The binder covers a largely hydrophobic, helical face of an archaeal aspartate carbamoyltransferase, where leucines, prolines and aromatic rings are bordered by lysines. It is a 63-residue minibinder that meets this surface with its second and third helices. Every structure and binding outcome here is computed, not measured.

Target: MPVLNAGDGAGHHPTQTLLDLYTIKKESHLENLSIALVGDLKYGRTVHSLAYALSLFGADITLVSPASLRMPDSIKSDLSCKGTQVRETCDLGEVITNVDVLYMTRIQRERFPDPVEYKKVASCYRITPEFMAGAREGLIVMHPLPRVDEIAPSVDETPHARYFQQSFYGVPVRMALLKMLIGGGC

Starting binder: KLIKITIKKIKKIIKKVKNKKKRKKNLILVLLDTIDELFDTGDKKSKKAITTIITILIIIIKA

Co-folded model of the target and the binder:
């Protein structure tokens, strides 16, 4: 049956996508945005939904992933049809000087049966305060949490870290949804 | 008051903006502004306002 995995992404994570857009608006900007989406772009449903939403704002999107975890061609084709061209690279270092938002995601160990391959991938998509030295002054780092190794704990102390603020913004929205469901007698 | 203002803005956008992509963008911006106002005024929300905002966002994202 043809509807097993719709490529539009719009219905996957509407609450998380709203929170991500709010975080970008509050901590950075939505107009003329340059953003890197980093990590597992093949299975990361949050990133798929976010990419579609960002295309409505004309964002300059760069996709950064290992070759085995690239964003599906169907999603890239959908974005292109909507007038959004995305750039792709495997090299996280290529984007650090050129983006306003670095959106990091977890790369799951379970995606790599070979532990040696996982270790290699994990080390290539990890950021540290030294890596952040090349960032634009206003660059923010976002992550939908929880993290594993992709963001060194010392990055938390940098002025670029915004993933805790991102998480904080989610609390009132989720509480409001819960109050609606409970108060409505559902 | 916030809810009525938000609904009025939404109705105006639906009536005036016919381009589907631009309409989605403008509706999302209204929702983000409404969320910002909710944070500024504290957490005094009615179920109807919250339902309307989330429902409209889901419709915008799915469409």
């Amino acid at each position: 049956m043809p509807v097993l995995n719709a490529g539009d992404g719009a219905g996957h994570h509407p609450t998380q996508t709203l929170l991500d857009l709010y975080t970008i608006k509050k901590e950075s900007h939505l107009e003329n945005l340059s953003i890197a989406l980093v990590g597992d772009l093949k299975y990361g449903r949050t990133v798929h939904s976010l990419a579609y939403a960002l295309s409505l704002f004309g964002a300059d999107i760069t996709l950064v992933s290992p070759a085995s975890l690239r964003m599906p061609d169907s999603i890239k084709s959908d974005l292109s049809c909507k007038g959004t061209q995305v750039r792709e690279t495997c090299d996280l270092g290529e984007v650090i000087t050129n983006v306003d938002v670095l959106y990091m995601t977890r790369i799951q160990r379970e995606r790599f049966p070979d532990p040696v391959e996982y270790k290699k991938v994990a080390s290539c998509y990890r950021i540290t305060p030294e890596f952040m030295a090349g960032a634009r002054e206003g660059l923010i780092v976002m992550h939908p949490l929880p993290r594993v190794d992709e963001i060194a704990p010392s990055v938390d102390e940098t002025p670029h870290a915004r993933y805790f603020q991102q998480s904080f913004y989610g609390v009132p929205v989720r509480m409001a949804l819960l109050k609606m469901l409970i108060g409505g007698g559902c | 008051k916030l809810i009525k203002i938000t609904i009025k803005k939404i109705k105006k956008i639906i009536k005036k903006v016919k381009n589907k992509k631009k309409r989605k963008k403008n509706l999302i911006l209204v929702l983000l502004d409404t969320i910002d106002e909710l944070f500024d005024t504290g957490d005094k929300k009615s179920k109807k306002a919250i339902t309307t905002i989330i429902t409209i966002l889901i419709i915008i994202i799915k469409a």

Each trial alters the incumbent, the best binder so far, and is compared with it.

## Trial 1

After D36W+F39L+I58W+K62W, the binder is predicted to hold the target far more loosely than the starting design does. No reliable pose emerges. Binder Asp36 had hydrogen-bonded to target Tyr22 and paired with Lys26, while binder Phe39 lay against target Tyr22, Tyr169 and Pro172. Losing that polar anchor and ring could hurt, as could crowding target Pro14 with binder Trp58.

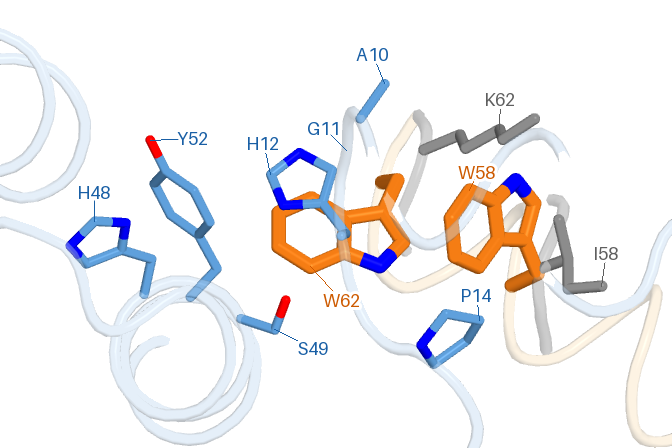
K62W and I58W near target His12, Pro14 and Tyr52, with old side chains gray, new ones orange and target residues blue. Throughout, dashed lines are the polar contacts of just the one model drawn; the description keeps to bonds found in a majority of the models.

## Trial 2

Given K25R+F39Y, the variant is expected to roughly equal the incumbent. Binder Arg25 keeps the lysine's charge and its contacts with target Leu56 and Phe57. Binder Tyr39 trades target Tyr22, Tyr169 and Pro172 for Phe168. Neither change is kept.

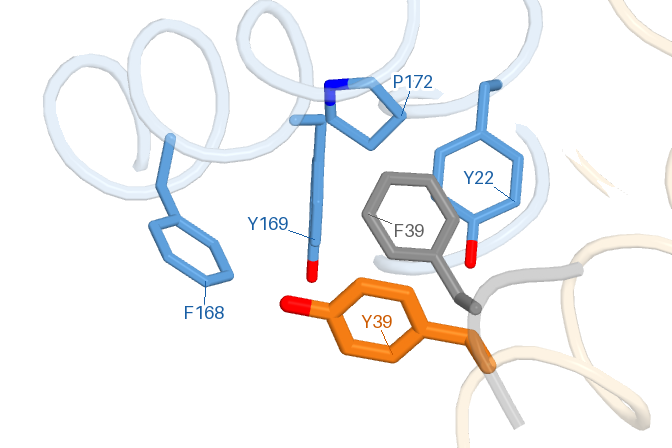
F39Y with target Tyr22, Phe168, Tyr169 and Pro172.

## Trial 3

According to the prediction, I28W binds much like the incumbent. Binder Ile28 touched only target Phe57, and tryptophan also reaches Thr17, Leu18 and Leu21. However, the pose shifts and binder Leu32 loses target Leu18, which may offset the gain. Isoleucine stays.

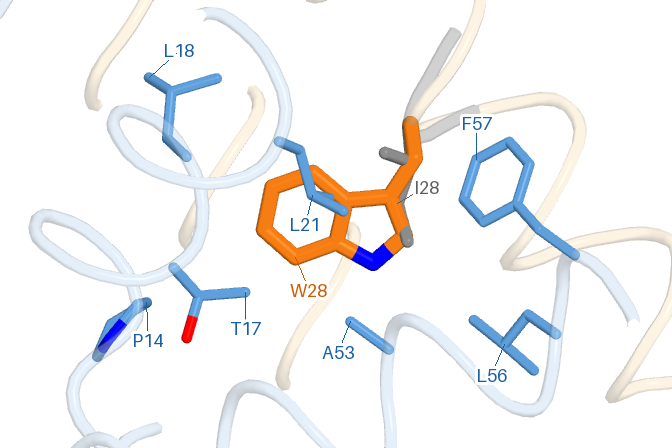
I28W among target Thr17, Leu18, Leu21 and Phe57.

## Trial 4

The K47M variant shows essentially unchanged predicted binding. Binder Lys47, on the third helix, had no steady partner. Methionine finds target Met175 and Ala176, but this nonpolar contact is apparently not enough, and it is not kept.

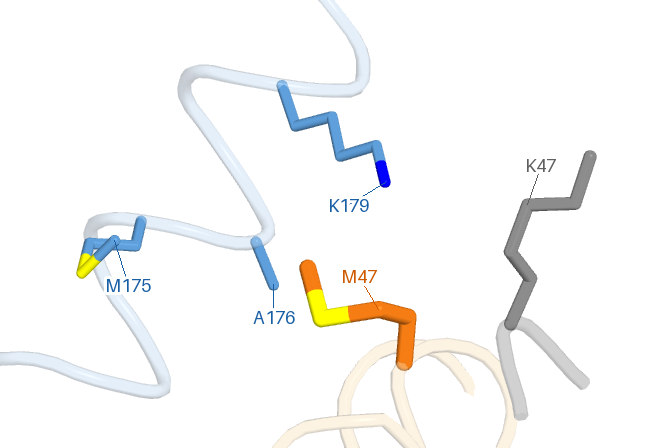
K47M beside target Met175, Ala176 and Lys179, with the old binder overlaid on the new pose.

## Trial 5

After K47Y+K62H, the modelled binder grips more tightly than the incumbent, and replaces it. Neither lysine had a steady contact. Binder Tyr47 now lies across target Pro172, Met175 and Ala176, and binder His62 touches target Asn5. A broad ring plausibly suits that nonpolar patch, but the two changes cannot be credited separately.

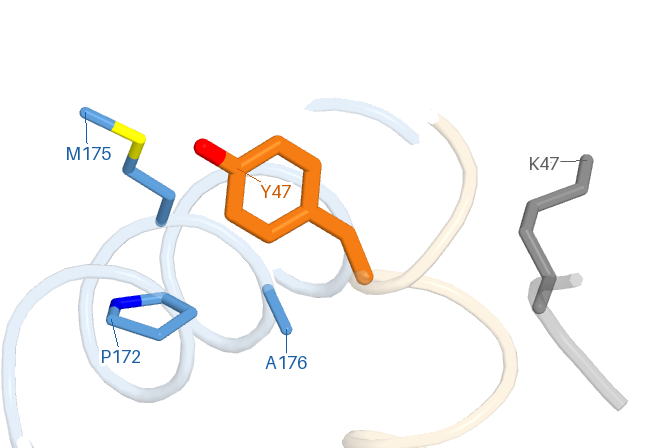
K47Y against target Pro172, Met175 and Ala176, with the old binder overlaid on the new pose.

## Trial 6

Given L57F, the variant is expected to surpass the incumbent by a wide margin, and it takes over. Binder Leu57 reached target Pro14 and Leu18, and phenylalanine extends this to Thr17 and Leu21. The larger ring probably fills hydrophobic space that leucine left open. Binder Lys21 also gains a hydrogen bond to the backbone of target Ser55.

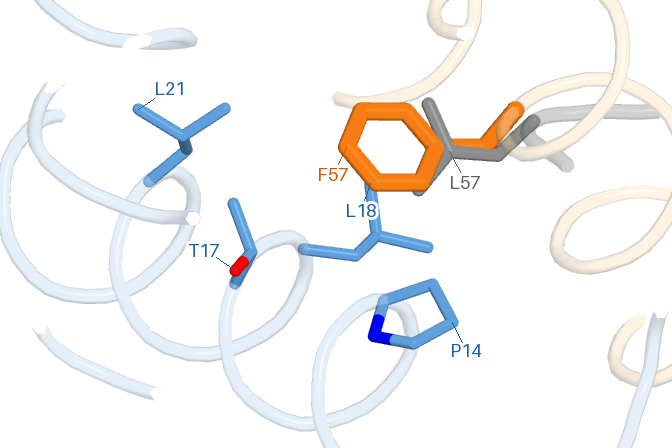
L57F with target Pro14, Thr17, Leu18 and Leu21.

## Trial 7

According to the prediction, K24S+L29N+I35E+I50V binds far worse than the incumbent, with no dependable pose. Binder Lys24 had touched target Leu56, Leu29 had covered target Lys25 and Phe57, Ile35 target Leu18 and Tyr22, and Ile50 target Pro172, Val173 and Ala176. Every replacement is smaller or more polar, so hydrophobic contact probably erodes in several places.

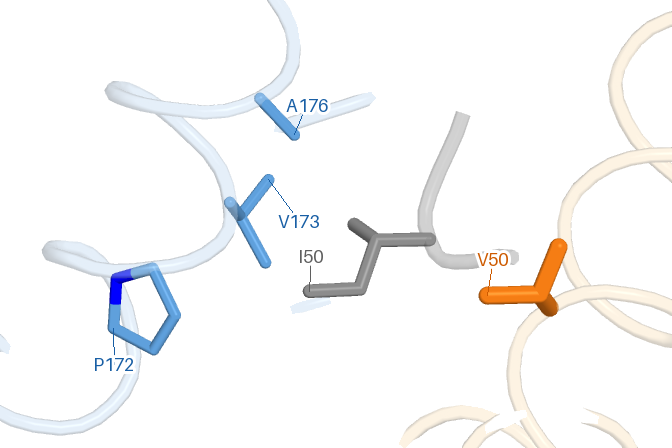
I50V near target Pro172, Val173 and Ala176, with the variant overlaid on the earlier pose.

## Trial 8

The K21R+I35T variant shows poorer predicted binding. Binder Arg21 hydrogen-bonds to target Ser55, but loses the lysine's bond to the backbone of target Lys82 and sits near that residue's like charge. Binder Thr35 keeps target Tyr22 but loses Leu18. Either change could explain the decline.

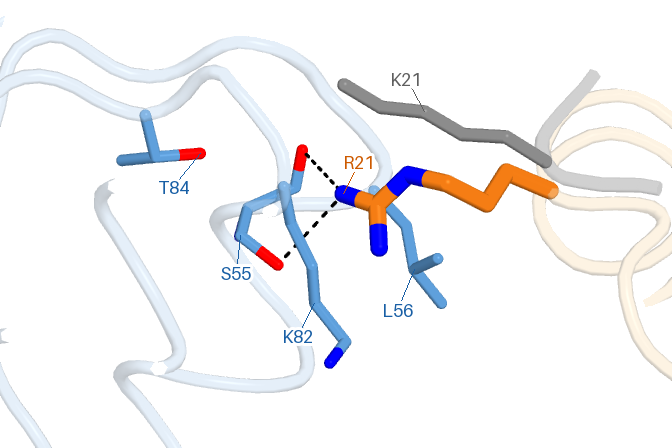
K21R with target Ser55, Leu56 and Lys82.

## Trial 9

After Y47F, the binder is predicted to hold on about as tightly as the incumbent. Binder Tyr47, in the incumbent, rests on target Met175, Ala176 and Lys179, whereas phenylalanine meets Pro172 and Met175. The hydroxyl seems dispensable, though tyrosine stays.

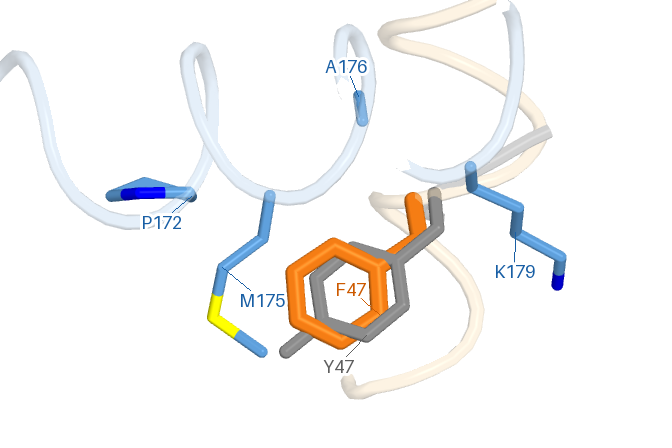
Y47F beside target Pro172, Met175, Ala176 and Lys179.

## Trial 10

Given K21Q, the variant is expected to match the incumbent. Binder Gln21 gives up the hydrogen bonds to the backbones of target Ser55 and Lys82 but still touches Leu56 and Lys82. Those bonds may matter little, or a new salt bridge from binder Lys25 to target Glu31 may compensate. The change is not kept.

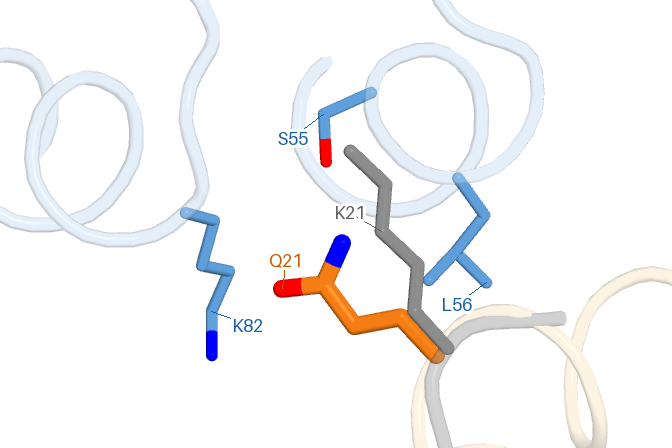
K21Q with target Ser55, Leu56 and Lys82.

## Trial 11

According to the prediction, K25L+L32E+F39H+I61T binds much worse than the incumbent, and its placement is uncertain. Binder Leu32 had nestled against target Leu21, Tyr22 and Lys25, where a partly buried glutamate would probably be costly. Histidine also makes binder position 39 more polar beside target Tyr169 and Pro172. No single change can be blamed.

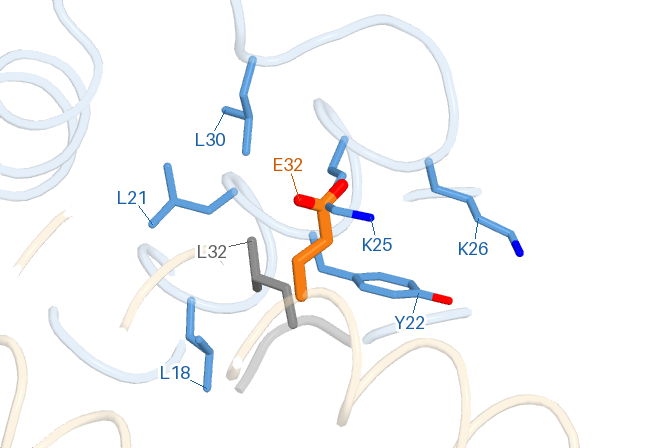
L32E near target Leu21, Tyr22 and Lys25, with the variant overlaid on the earlier pose.

## Trial 12

The L29N+L32Q+I35R+F57L variant shows far poorer predicted binding, with no trustworthy pose. The binder's second helix turns polar where it covered target Leu18, Leu21, Tyr22 and Phe57. Reverting binder position 57 also removes the ring that helped in trial 6, so both helices likely lose their hold.

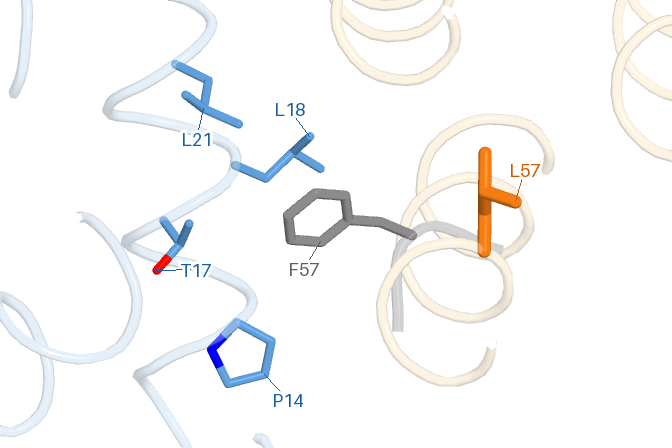
F57L by target Pro14, Thr17, Leu18 and Leu21, with the variant overlaid on the earlier pose.

## Trial 13

After K25F, the modelled binder holds on far more loosely than the incumbent. Both side chains touch target Phe57, so the contacts do not explain the drop. Since arginine was tolerated in trial 2, this binder position may need a flexible, positive side chain near target Glu31.

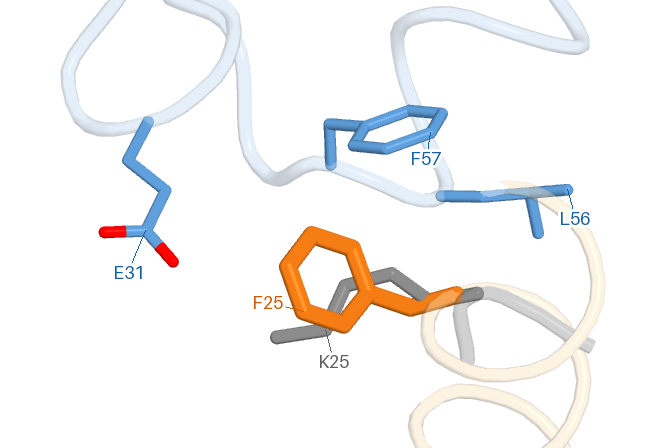
K25F with target Glu31, Leu56 and Phe57.

## Trial 14

Given I35F, the variant is expected to equal the incumbent, more or less. Binder Phe35 keeps target Tyr22 and exchanges Leu18 for Leu19 and Val173. The site seems to accept a bigger hydrophobic group without rewarding it, and the change is not kept.

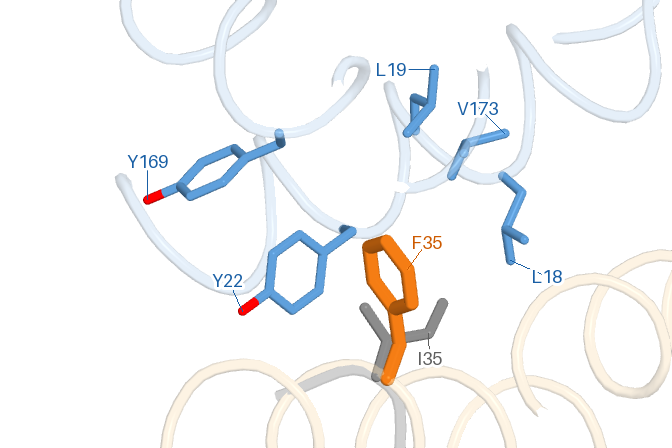
I35F among target Leu18, Leu19, Tyr22 and Val173.

## Trial 15

According to the prediction, I35E binds far worse than the incumbent. Binder Glu35 still touches target Tyr22 but loses Leu18, and gains no salt bridge. An unpaired charge in nonpolar surroundings is the likely cost, and this change alone could account for much of trial 7's loss.

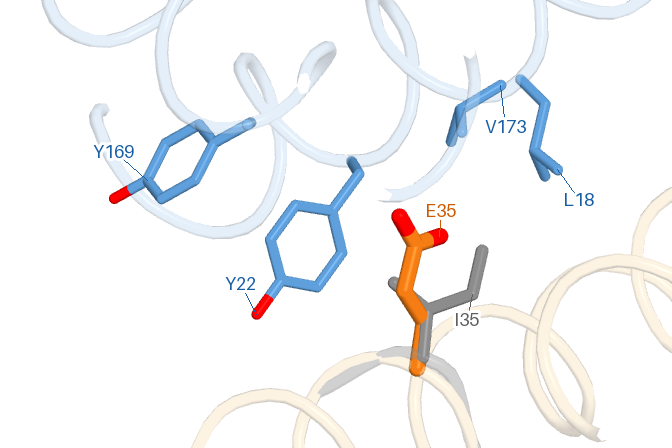
I35E among target Leu18, Tyr22, Tyr169 and Val173.

## Trial 16

The K25R+I35L+K48D+T51I variant shows better predicted binding and becomes the incumbent. Binder Arg25 and Leu35 preserve their predecessors' contacts. Binder Asp48 forms a salt bridge with target Lys179, where lysine had no steady partner. Binder Ile51 adds target Leu177 to the threonine's Ala176 and Met180. Complementary charge and fuller hydrophobic contact are plausible reasons, though neither is tested alone.

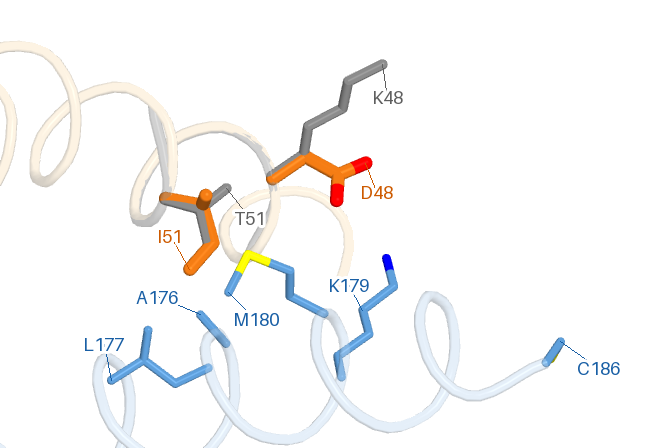
T51I and K48D with target Ala176, Leu177, Lys179 and Met180.

## Trial 17

After L32W+Y47W, the binder is predicted to hold on much more loosely than the incumbent, with no convincing pose. Tryptophan may be too bulky where binder Leu32 fitted against target Leu21, Tyr22 and Lys25, or where binder Tyr47 met target Met175, Ala176 and Lys179.

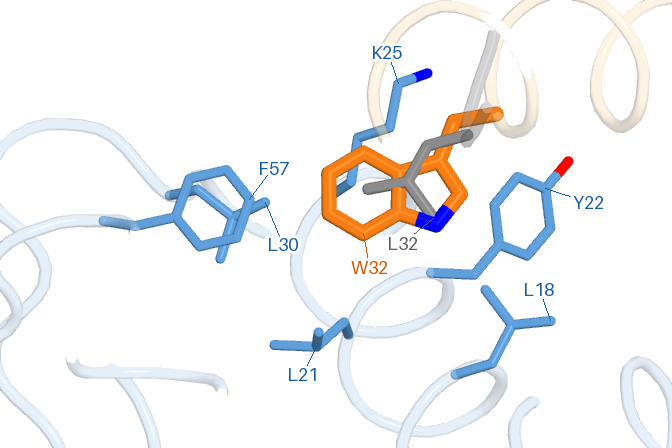
L32W near target Leu18, Leu21, Tyr22 and Lys25.

## Trial 18

Given K44H+I61M, the variant is expected to bind about as well as the incumbent. Binder Lys44 only grazed target Lys179, and histidine has no steady contact. Binder position 61 swaps a faint touch on target Pro14 for contact with Ala53 and Leu56. Both positions seem peripheral, and neither change is kept.

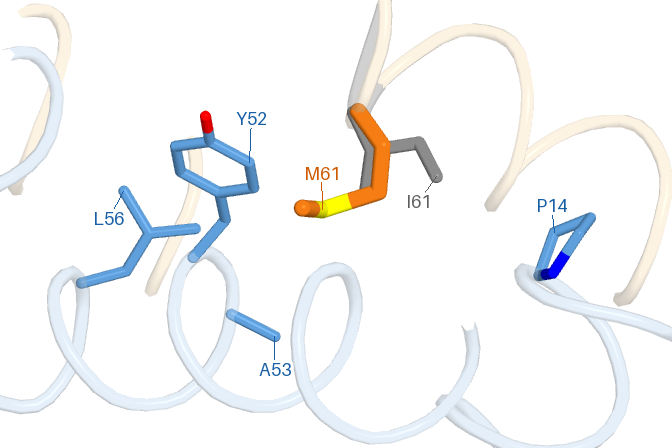
I61M with target Pro14, Tyr52, Ala53 and Leu56.

## What this target wants

The best design comes from trial 16 and carries K25R+I35L+K47Y+K48D+T51I+L57F+K62H. It is predicted to bind far better than the start, with a confidently modelled interface.

Final binder: KLIKITIKKIKKIIKKVKNKKKRKRNLILVLLDTLDELFDTGDKKSYDAIITIITIFIIIIHA

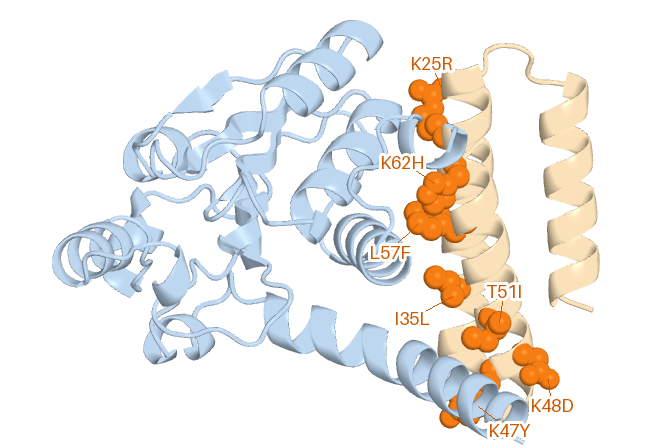
The final complex, with the target pale blue, the binder pale orange and side chains that differ from the start as orange spheres.

The predictions favor hydrophobic cover over target Pro14, Leu18, Leu21 and Tyr22. Phenylalanine at binder position 57 is the clearest single gain, and position 35 suits isoleucine, leucine or phenylalanine. Binder Ile28, Leu29, Leu32 and Phe39 extend this cover toward target Phe57 and Tyr169. Along target Pro172 to Met180, the favored binder has tyrosine or phenylalanine at 47 and isoleucine at 50 and 51.

At the rim, the favored design sets binder Asp33, Asp36 and Asp48 against target Lys25, Lys26 and Lys179 respectively, and keeps a positive residue at binder position 25. The predictions argue most directly against glutamate at binder position 35 and phenylalanine at 25. Polar residues at 29 or 32 and tryptophan at 32, 36 or 47 also look risky, although they appear only in combinations.